Researcher: The target is a type II toxin-antitoxin system mRNA interferase toxin of the RelE/StbE family, from Hyphomicrobiales.

Target sequence: MRLVWARYALDDRDTIFSYIERENPRAAVHVDEEIVSAVRRLLDFPESGRPGRIAGTRELVIPRTPYIAAYMVMEDRIRILRVLHGAQKWPSELDDG

Starting binder: SALRKVFIAGYEFVKNLKGGEEAYKKMRKQVDEIKAKFPKDPKEIIQGEVLATKVVIQFAKDNGADTSELEKLLKELEEELKKQ

Modelled complex:
Amino acid sequence: MRLVWARYALDDRDTIFSYIERENPRAAVHVDEEIVSAVRRLLDFPESGRPGRIAGTRELVIPRTPYIAAYMVMEDRIRILRVLHGAQKWPSELDDG
Amino acid sequence: SALRKVFIAGYEFVKNLKGGEEAYKKMRKQVDEIKAKFPKDPKEIIQGEVLATKVVIQFAKDNGADTSELEKLLKELEEELKKQ
């Protein structure tokens, strides 16, 4: 079982990091660490997220952050599609790039 | 992008230093000014990232940090630039 980040998910991490970092570099680093740690636990517990808003996906709430990872469980990998703010409008489809 | 990793490394060098957060913010403003000068095509994006990484390396040096990890990242960016 491997963890794979879609390009859009990596772009989401970059956007989140840059947004927070301008005001609080310590918080930006901590949030990115929380995202990675939460997502890596999916390797042990692939179905710990809830069924996603978009069919075929699951959603993992990232502890101590307002962010949610949208992902898919595949035979040989977990693919992280997006990292999005739970209170923001979500795309109607999860393009993974 | 590689810059997120570069910025995290730069912050880790100074997070426990007195005045380190303010020094980090000044460095980041300099990086933003550099990136604003480059258009968005792939070659010029990588050129901007190379220059930005050099700023972070100098920042690490000015704060007494080991730059070996950042210099490895710089070398990877320079090799990618050659492919453009």

Modeller: Every structure and binding effect here is a computed prediction, not a measurement.

Researcher: The first step is K15A, at a binder lysine with no steady target contact. What happens?

Modeller: Predicted affinity is lower, so the starting design remains the reference, the best so far and the basis for the next step. The variant cannot be placed reliably on the target, and the contacts don't explain why.

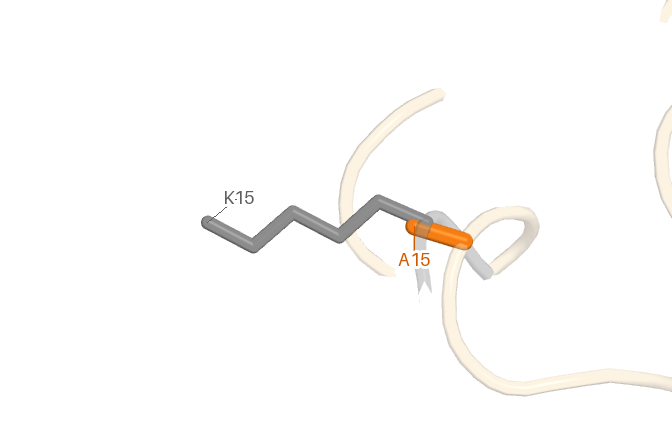
K15A, with the old side chain gray and the new one orange; target residues, blue in close-ups, are too distant to appear here. The close-ups each come from a single predicted structure, whose polar contacts are dashed; the text counts only contacts that most of the models share.

Researcher: What about Y11F/L77K? Binder Y11, in helix 1, rests against target P25, R26 and V29, while L77, in helix 4, is off the interface.

Modeller: The pair outperforms the start in silico and becomes the reference. F11 keeps the same partners, K77 has none, and binder K15 gains a backbone hydrogen bond to target R26. A ring without a hydroxyl may suit this largely nonpolar patch, though neither substitution is tested alone.

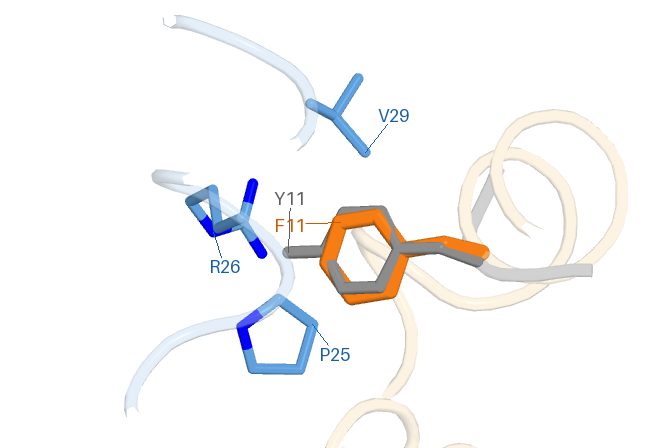
Y11F beside target P25, R26 and V29.

Researcher: Next is A2R/K15R, both in binder loops. A2 grazes target D14, and K15 has that backbone bond to R26.

Modeller: Predicted affinity is far lower, and the pair is dropped. No dependable binding mode emerges. A bulky arginine may be hard to accommodate at either site, but the two effects can't be separated.

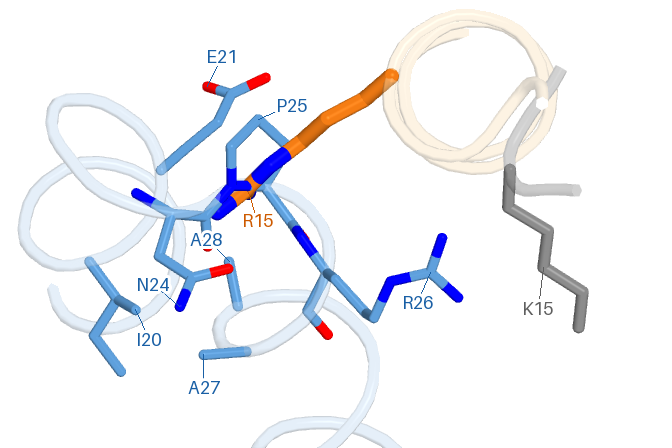
K15R, laid onto the earlier design's pose, near target N24, P25, R26 and A27.

Researcher: Binder E12, in helix 1, lies near the similarly charged target E33. How does E12K fare?

Modeller: It outperforms the reference in silico and is kept. K12 forms a salt bridge with E33, so the gain probably comes from replacing repulsion with attraction.

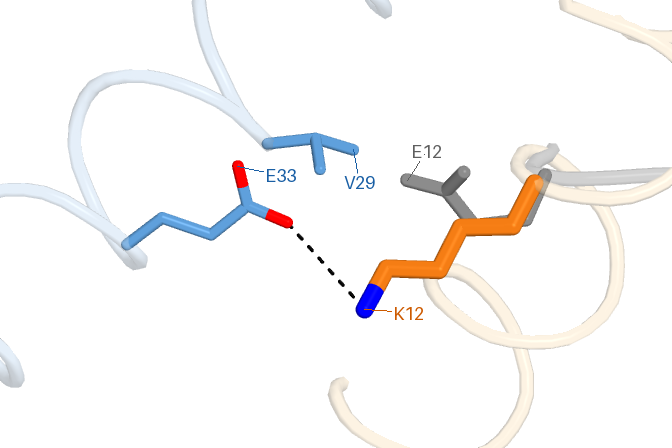
E12K with target V29 and E33.

Researcher: And E44A/A65G? Neither binder residue, one in helix 3 and one in a loop, has a lasting target contact.

Modeller: Predicted affinity is higher, and both carry forward. The new residues also stay off the target, and binder K12 loses its salt bridge to target E33, so the contacts leave this gain unexplained.

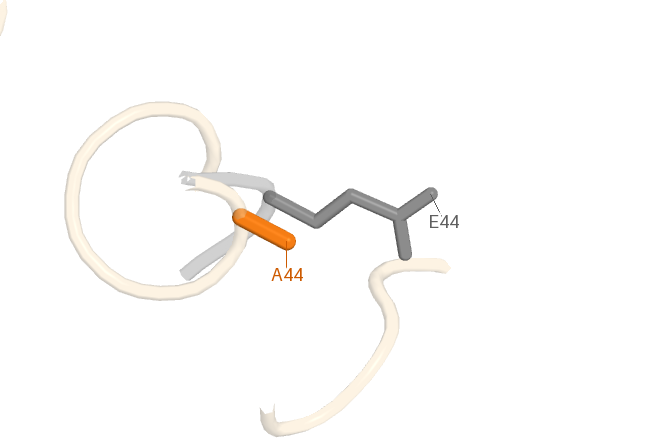
E44A, with no target residue close enough to draw.

Researcher: Now A2V/N16H/E21D. Binder A2 rests on target D14, and loop residue N16 brushes target R26. The binder's E21, in helix 2, lies against R26 and forms a salt bridge with it.

Modeller: This set underperforms in silico, so the reference stands. V2 and H16 make no steady contact, while D21 keeps the salt bridge without the packing, perhaps because aspartate is shorter. Any of these losses could contribute.

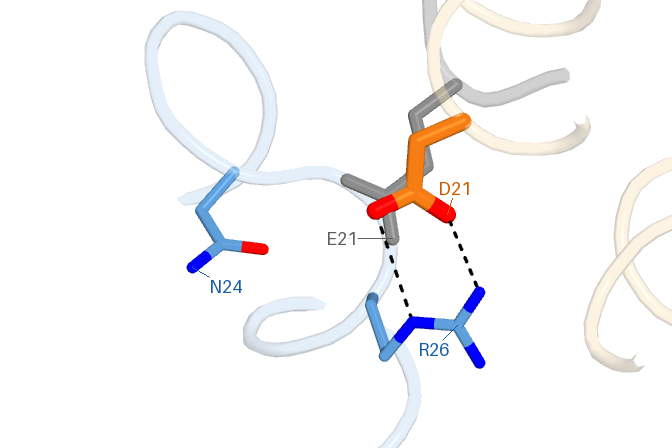
Binder E21D near target N24 and R26.

Researcher: What does A2I/F7H do? Binder A2 touches target D14, and F7, in helix 1, lies against target F17.

Modeller: It underperforms by a wide margin in silico and is discarded. I2 loses D14, although binder R4 gains packing there, and H7 still meets F17. A smaller, more polar ring may be a poorer partner for that phenylalanine, but I2 could share the blame.

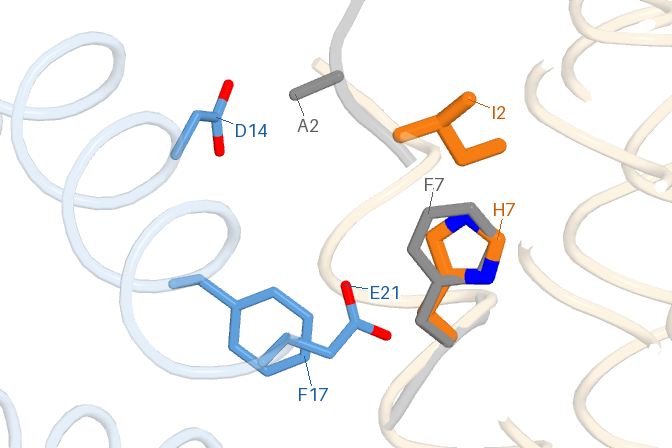
F7H and A2I with target D14, F17 and E21.

Researcher: Take L17V/E21D. Binder L17 is a loop residue without a regular target partner, and binder E21 pairs with target R26.

Modeller: Predicted affinity is much lower, so neither is kept. D21 again holds the salt bridge but loses the packing, and V17 stays off the target. The shorter acid may be costly, or the branched valine may disturb the loop.

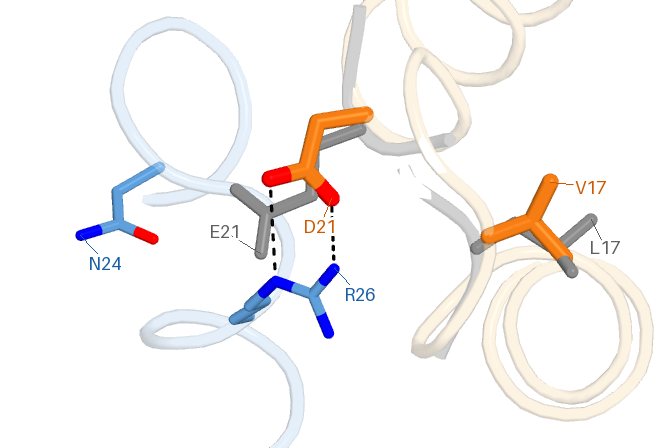
Binder E21D and L17V with target N24 and R26.

Researcher: Binder I8, in helix 1, sits against target F17 and V29. What comes of I8V?

Modeller: Far lower predicted affinity, so I8 stays. The variant has no convincing placement on the target. Valine is only one carbon smaller, which suggests that this hydrophobic patch needs to be filled closely.

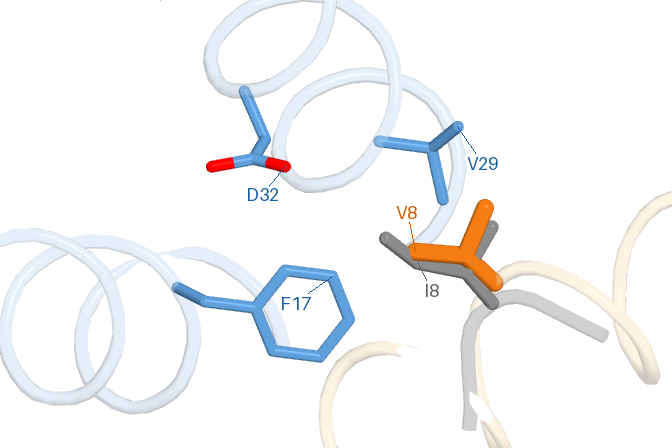
I8V facing target F17, V29 and D32.

Researcher: And Y24M? Binder Y24, in helix 2, hydrogen-bonds to target E21 and leans on both that residue and P25.

Modeller: In silico it underperforms badly and is set aside. Its bound position is uncertain. Methionine has neither the hydroxyl for that bond nor the flat ring, and either loss might matter.

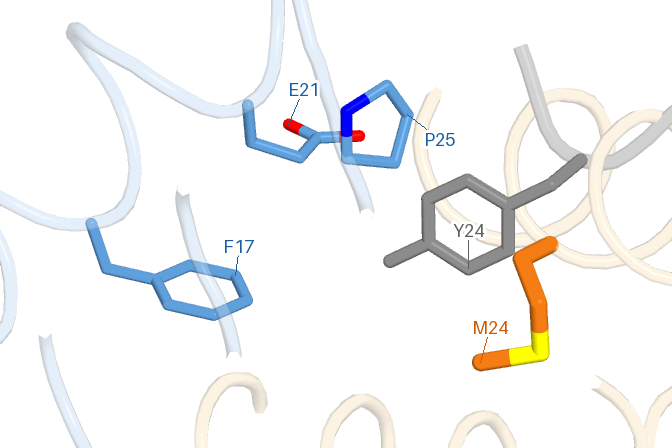
Y24M with target F17, E21 and P25.

Researcher: The next step is K15A/A23K. Binder K15 has its backbone bond to target R26, while A23, in helix 2, has no stable contact.

Modeller: Predicted affinity is higher, making this the reference. A15 keeps the bond, which evidently needs no lysine side chain, and K23 stays off the target. Binder R4 gains packing against target D14, and binder K12 regains its bridge to target E33. Since K15A alone underperforms in the starting design, the difference may come from K23 or from the substitutions adopted in between.

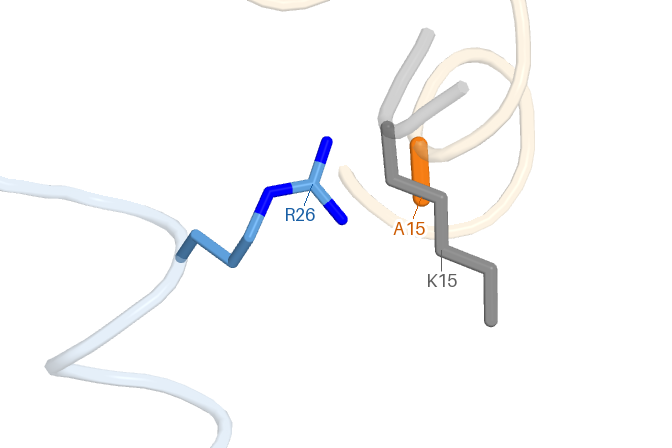
K15A beside target R26.

Researcher: Consider R4Y/Y24L. Binder R4, in helix 1, forms salt bridges with target D14 and D32 and lies along D14, F17 and the like-charged R13. Binder Y24 holds target E21 and P25.

Modeller: The pair greatly underperforms in silico and is rejected. No trustworthy complex is predicted. Tyrosine lacks the charge for those bridges and leucine's side chain cannot hydrogen-bond, so both sites plausibly suffer.

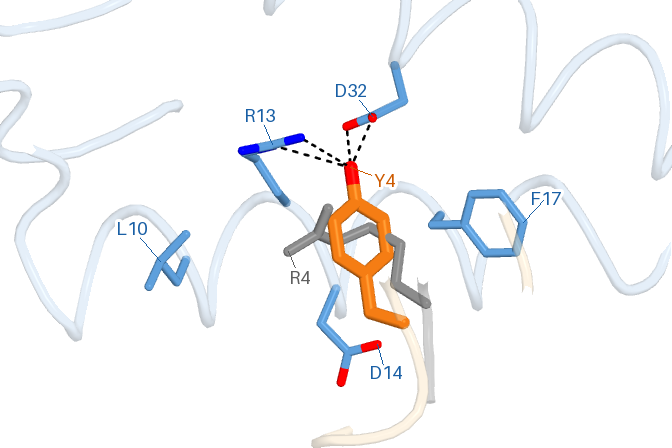
R4Y among target L10, R13, D14, F17 and D32.

Researcher: How about I8R/P39K? Binder I8 now touches target F17, V29 and D32, and loop residue P39 is off the interface.

Modeller: Predicted affinity is far lower, leaving the reference in place. The binding mode is unresolved. Despite the nearby D32, a long, charged side chain probably fits this hydrophobic spot poorly. That agrees with the sensitivity seen with valine, though losing the proline may also hurt.

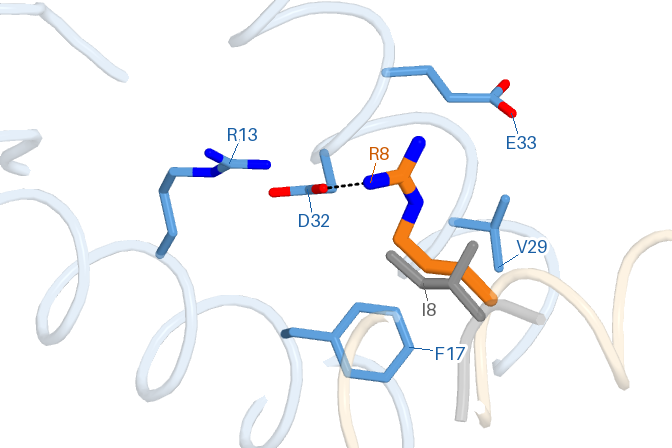
I8R with target R13, F17, V29, D32 and E33.

Researcher: Then R4E/F7I, where binder R4 bridges to target D14 and D32, and binder F7 meets target F17?

Modeller: It underperforms heavily in silico and isn't retained. The binder finds no reliable position. Glutamate would face two target acids and likely be repelled, while isoleucine gives up the aromatic contact. Their separate costs are unknown.

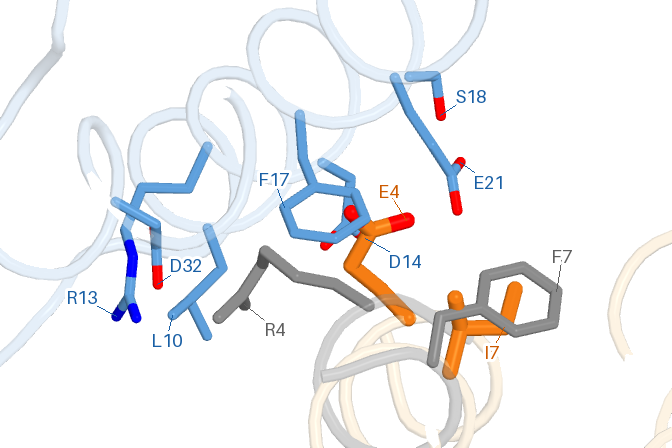
R4E and F7I near target R13, D14, F17 and D32.

Researcher: In the current reference, binder E21 only skims target N24, P25 and R26. What does E21L change?

Modeller: Predicted affinity is about the same, so the glutamate stays. L21 settles against target P25. The charge seems dispensable in this design, and the added nonpolar contact brings no clear benefit.

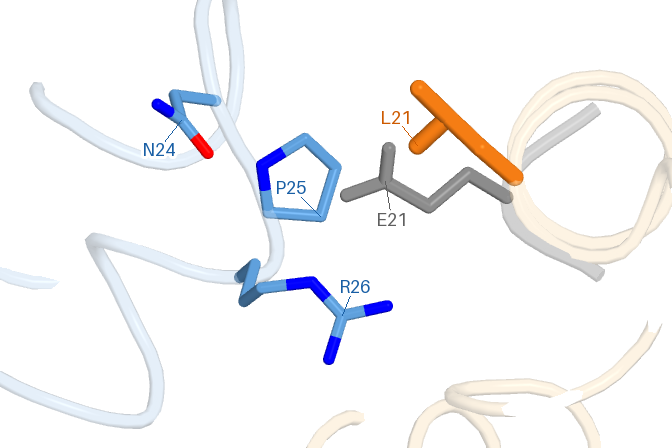
Binder E21L beside target N24, P25 and R26.

Researcher: What about F11H/R28P? Binder F11 covers target P25, R26 and V29, and binder R28, in helix 2, lies against target E21 in a salt bridge.

Modeller: Much lower predicted affinity rules the pair out. There is no well-defined bound arrangement. Histidine may be too polar for that patch, while proline removes the positive charge and could distort the helix.

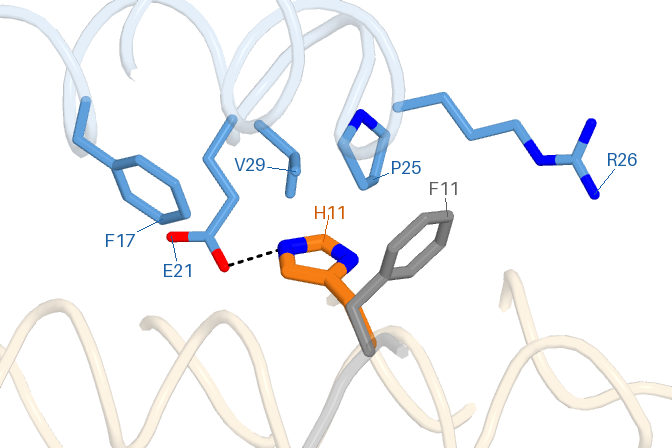
F11H with target F17, E21, P25, R26 and V29.

Researcher: And L73I, at a residue in the binder's helix 4 with no persistent target contact?

Modeller: It performs about level with the reference in silico and isn't adopted. I73 also stays off the target. Binder S1 gains a backbone hydrogen bond to target D14, without evident advantage.

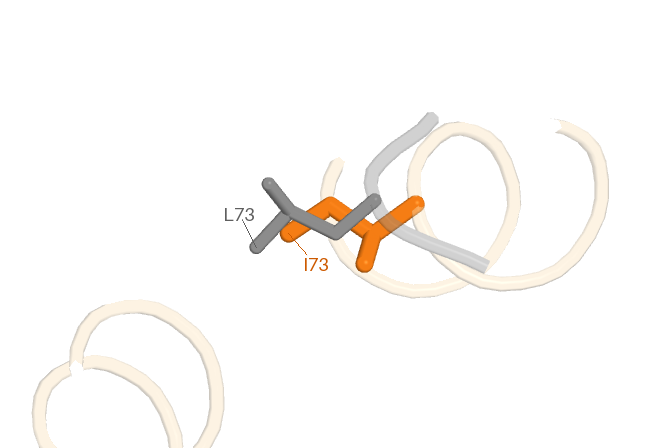
L73I, with no target residue near enough to show.

Researcher: Now K5P/K25F/A52G. Binder K25, in helix 2, touches target P25, whereas K5 in helix 1 and A52 in helix 3 have no steady target partners.

Modeller: Together they outperform the reference in silico and are carried forward. F25 reaches target R22 as well as P25, while P5 and G52 stay off the interface. Binder R28 loses its packing against target E21 but keeps the salt bridge. The ring's broader contact may explain the gain, although no variant isolates it.

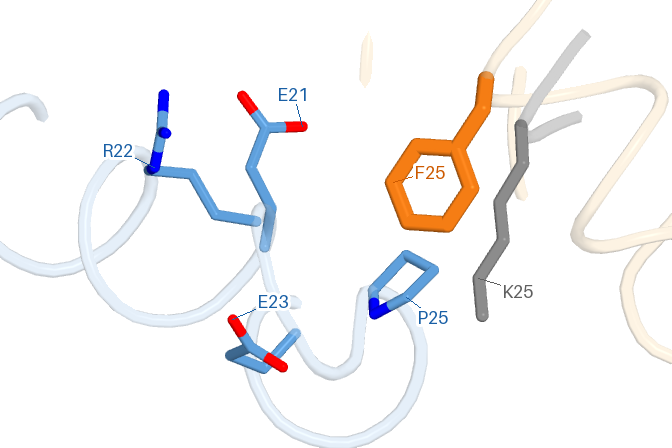
K25F with target E21, R22, E23 and P25.

Researcher: Which design is best overall?

Modeller: The one from that step, whose predicted affinity is far higher than the start's and whose interface is modelled with confidence. It carries K5P/Y11F/E12K/K15A/A23K/K25F/E44A/A52G/A65G/L77K.

Final sequence: SALRPVFIAGFKFVANLKGGEEKYFKMRKQVDEIKAKFPKDPKAIIQGEVLGTKVVIQFAKDNGGDTSELEKLLKEKEEELKKQ

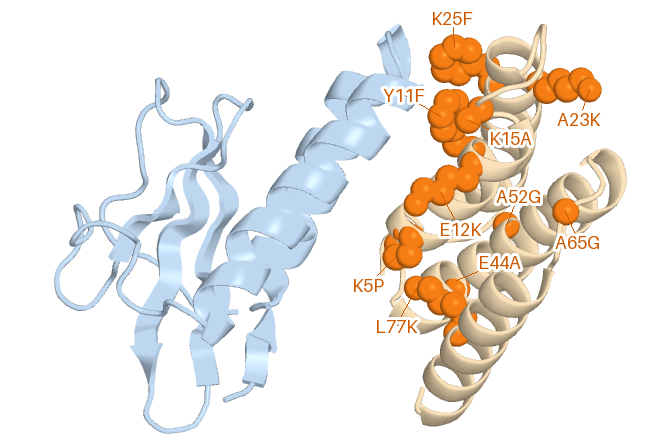
The final complex, with the target pale blue, the binder pale orange and side chains that differ from the start as orange spheres.

Researcher: So what does this target want from a binder?

Modeller: The predictions favor a closely fitted hydrophobic face bordered by partners for the target's acids. On binder helix 1, that means F7 against target F17, I8 across F17 and V29, and F11 over P25, R26 and V29. Positive side chains flank them, with binder R4 pairing with target D14 and D32, and binder K12 with target E33. The loop at binder position 15 holds target R26 through a backbone bond, for which alanine can suffice.

On helix 2, they favor Y24 and R28 to engage target E21, and accommodate a ring at position 25 against target R22 and P25. Binder position 21 takes glutamate or leucine about equally well, whereas both variants with aspartate underperform.

Single substitutions give the clearest support to I8, K12 and Y24, while the other preferences rest on combined changes. The predictions argue against shrinking or charging position 8, placing acids at 4 or 12, putting histidine at 7 or 11, enlarging position 2, and trading Y24 for a side chain without its ring and hydroxyl.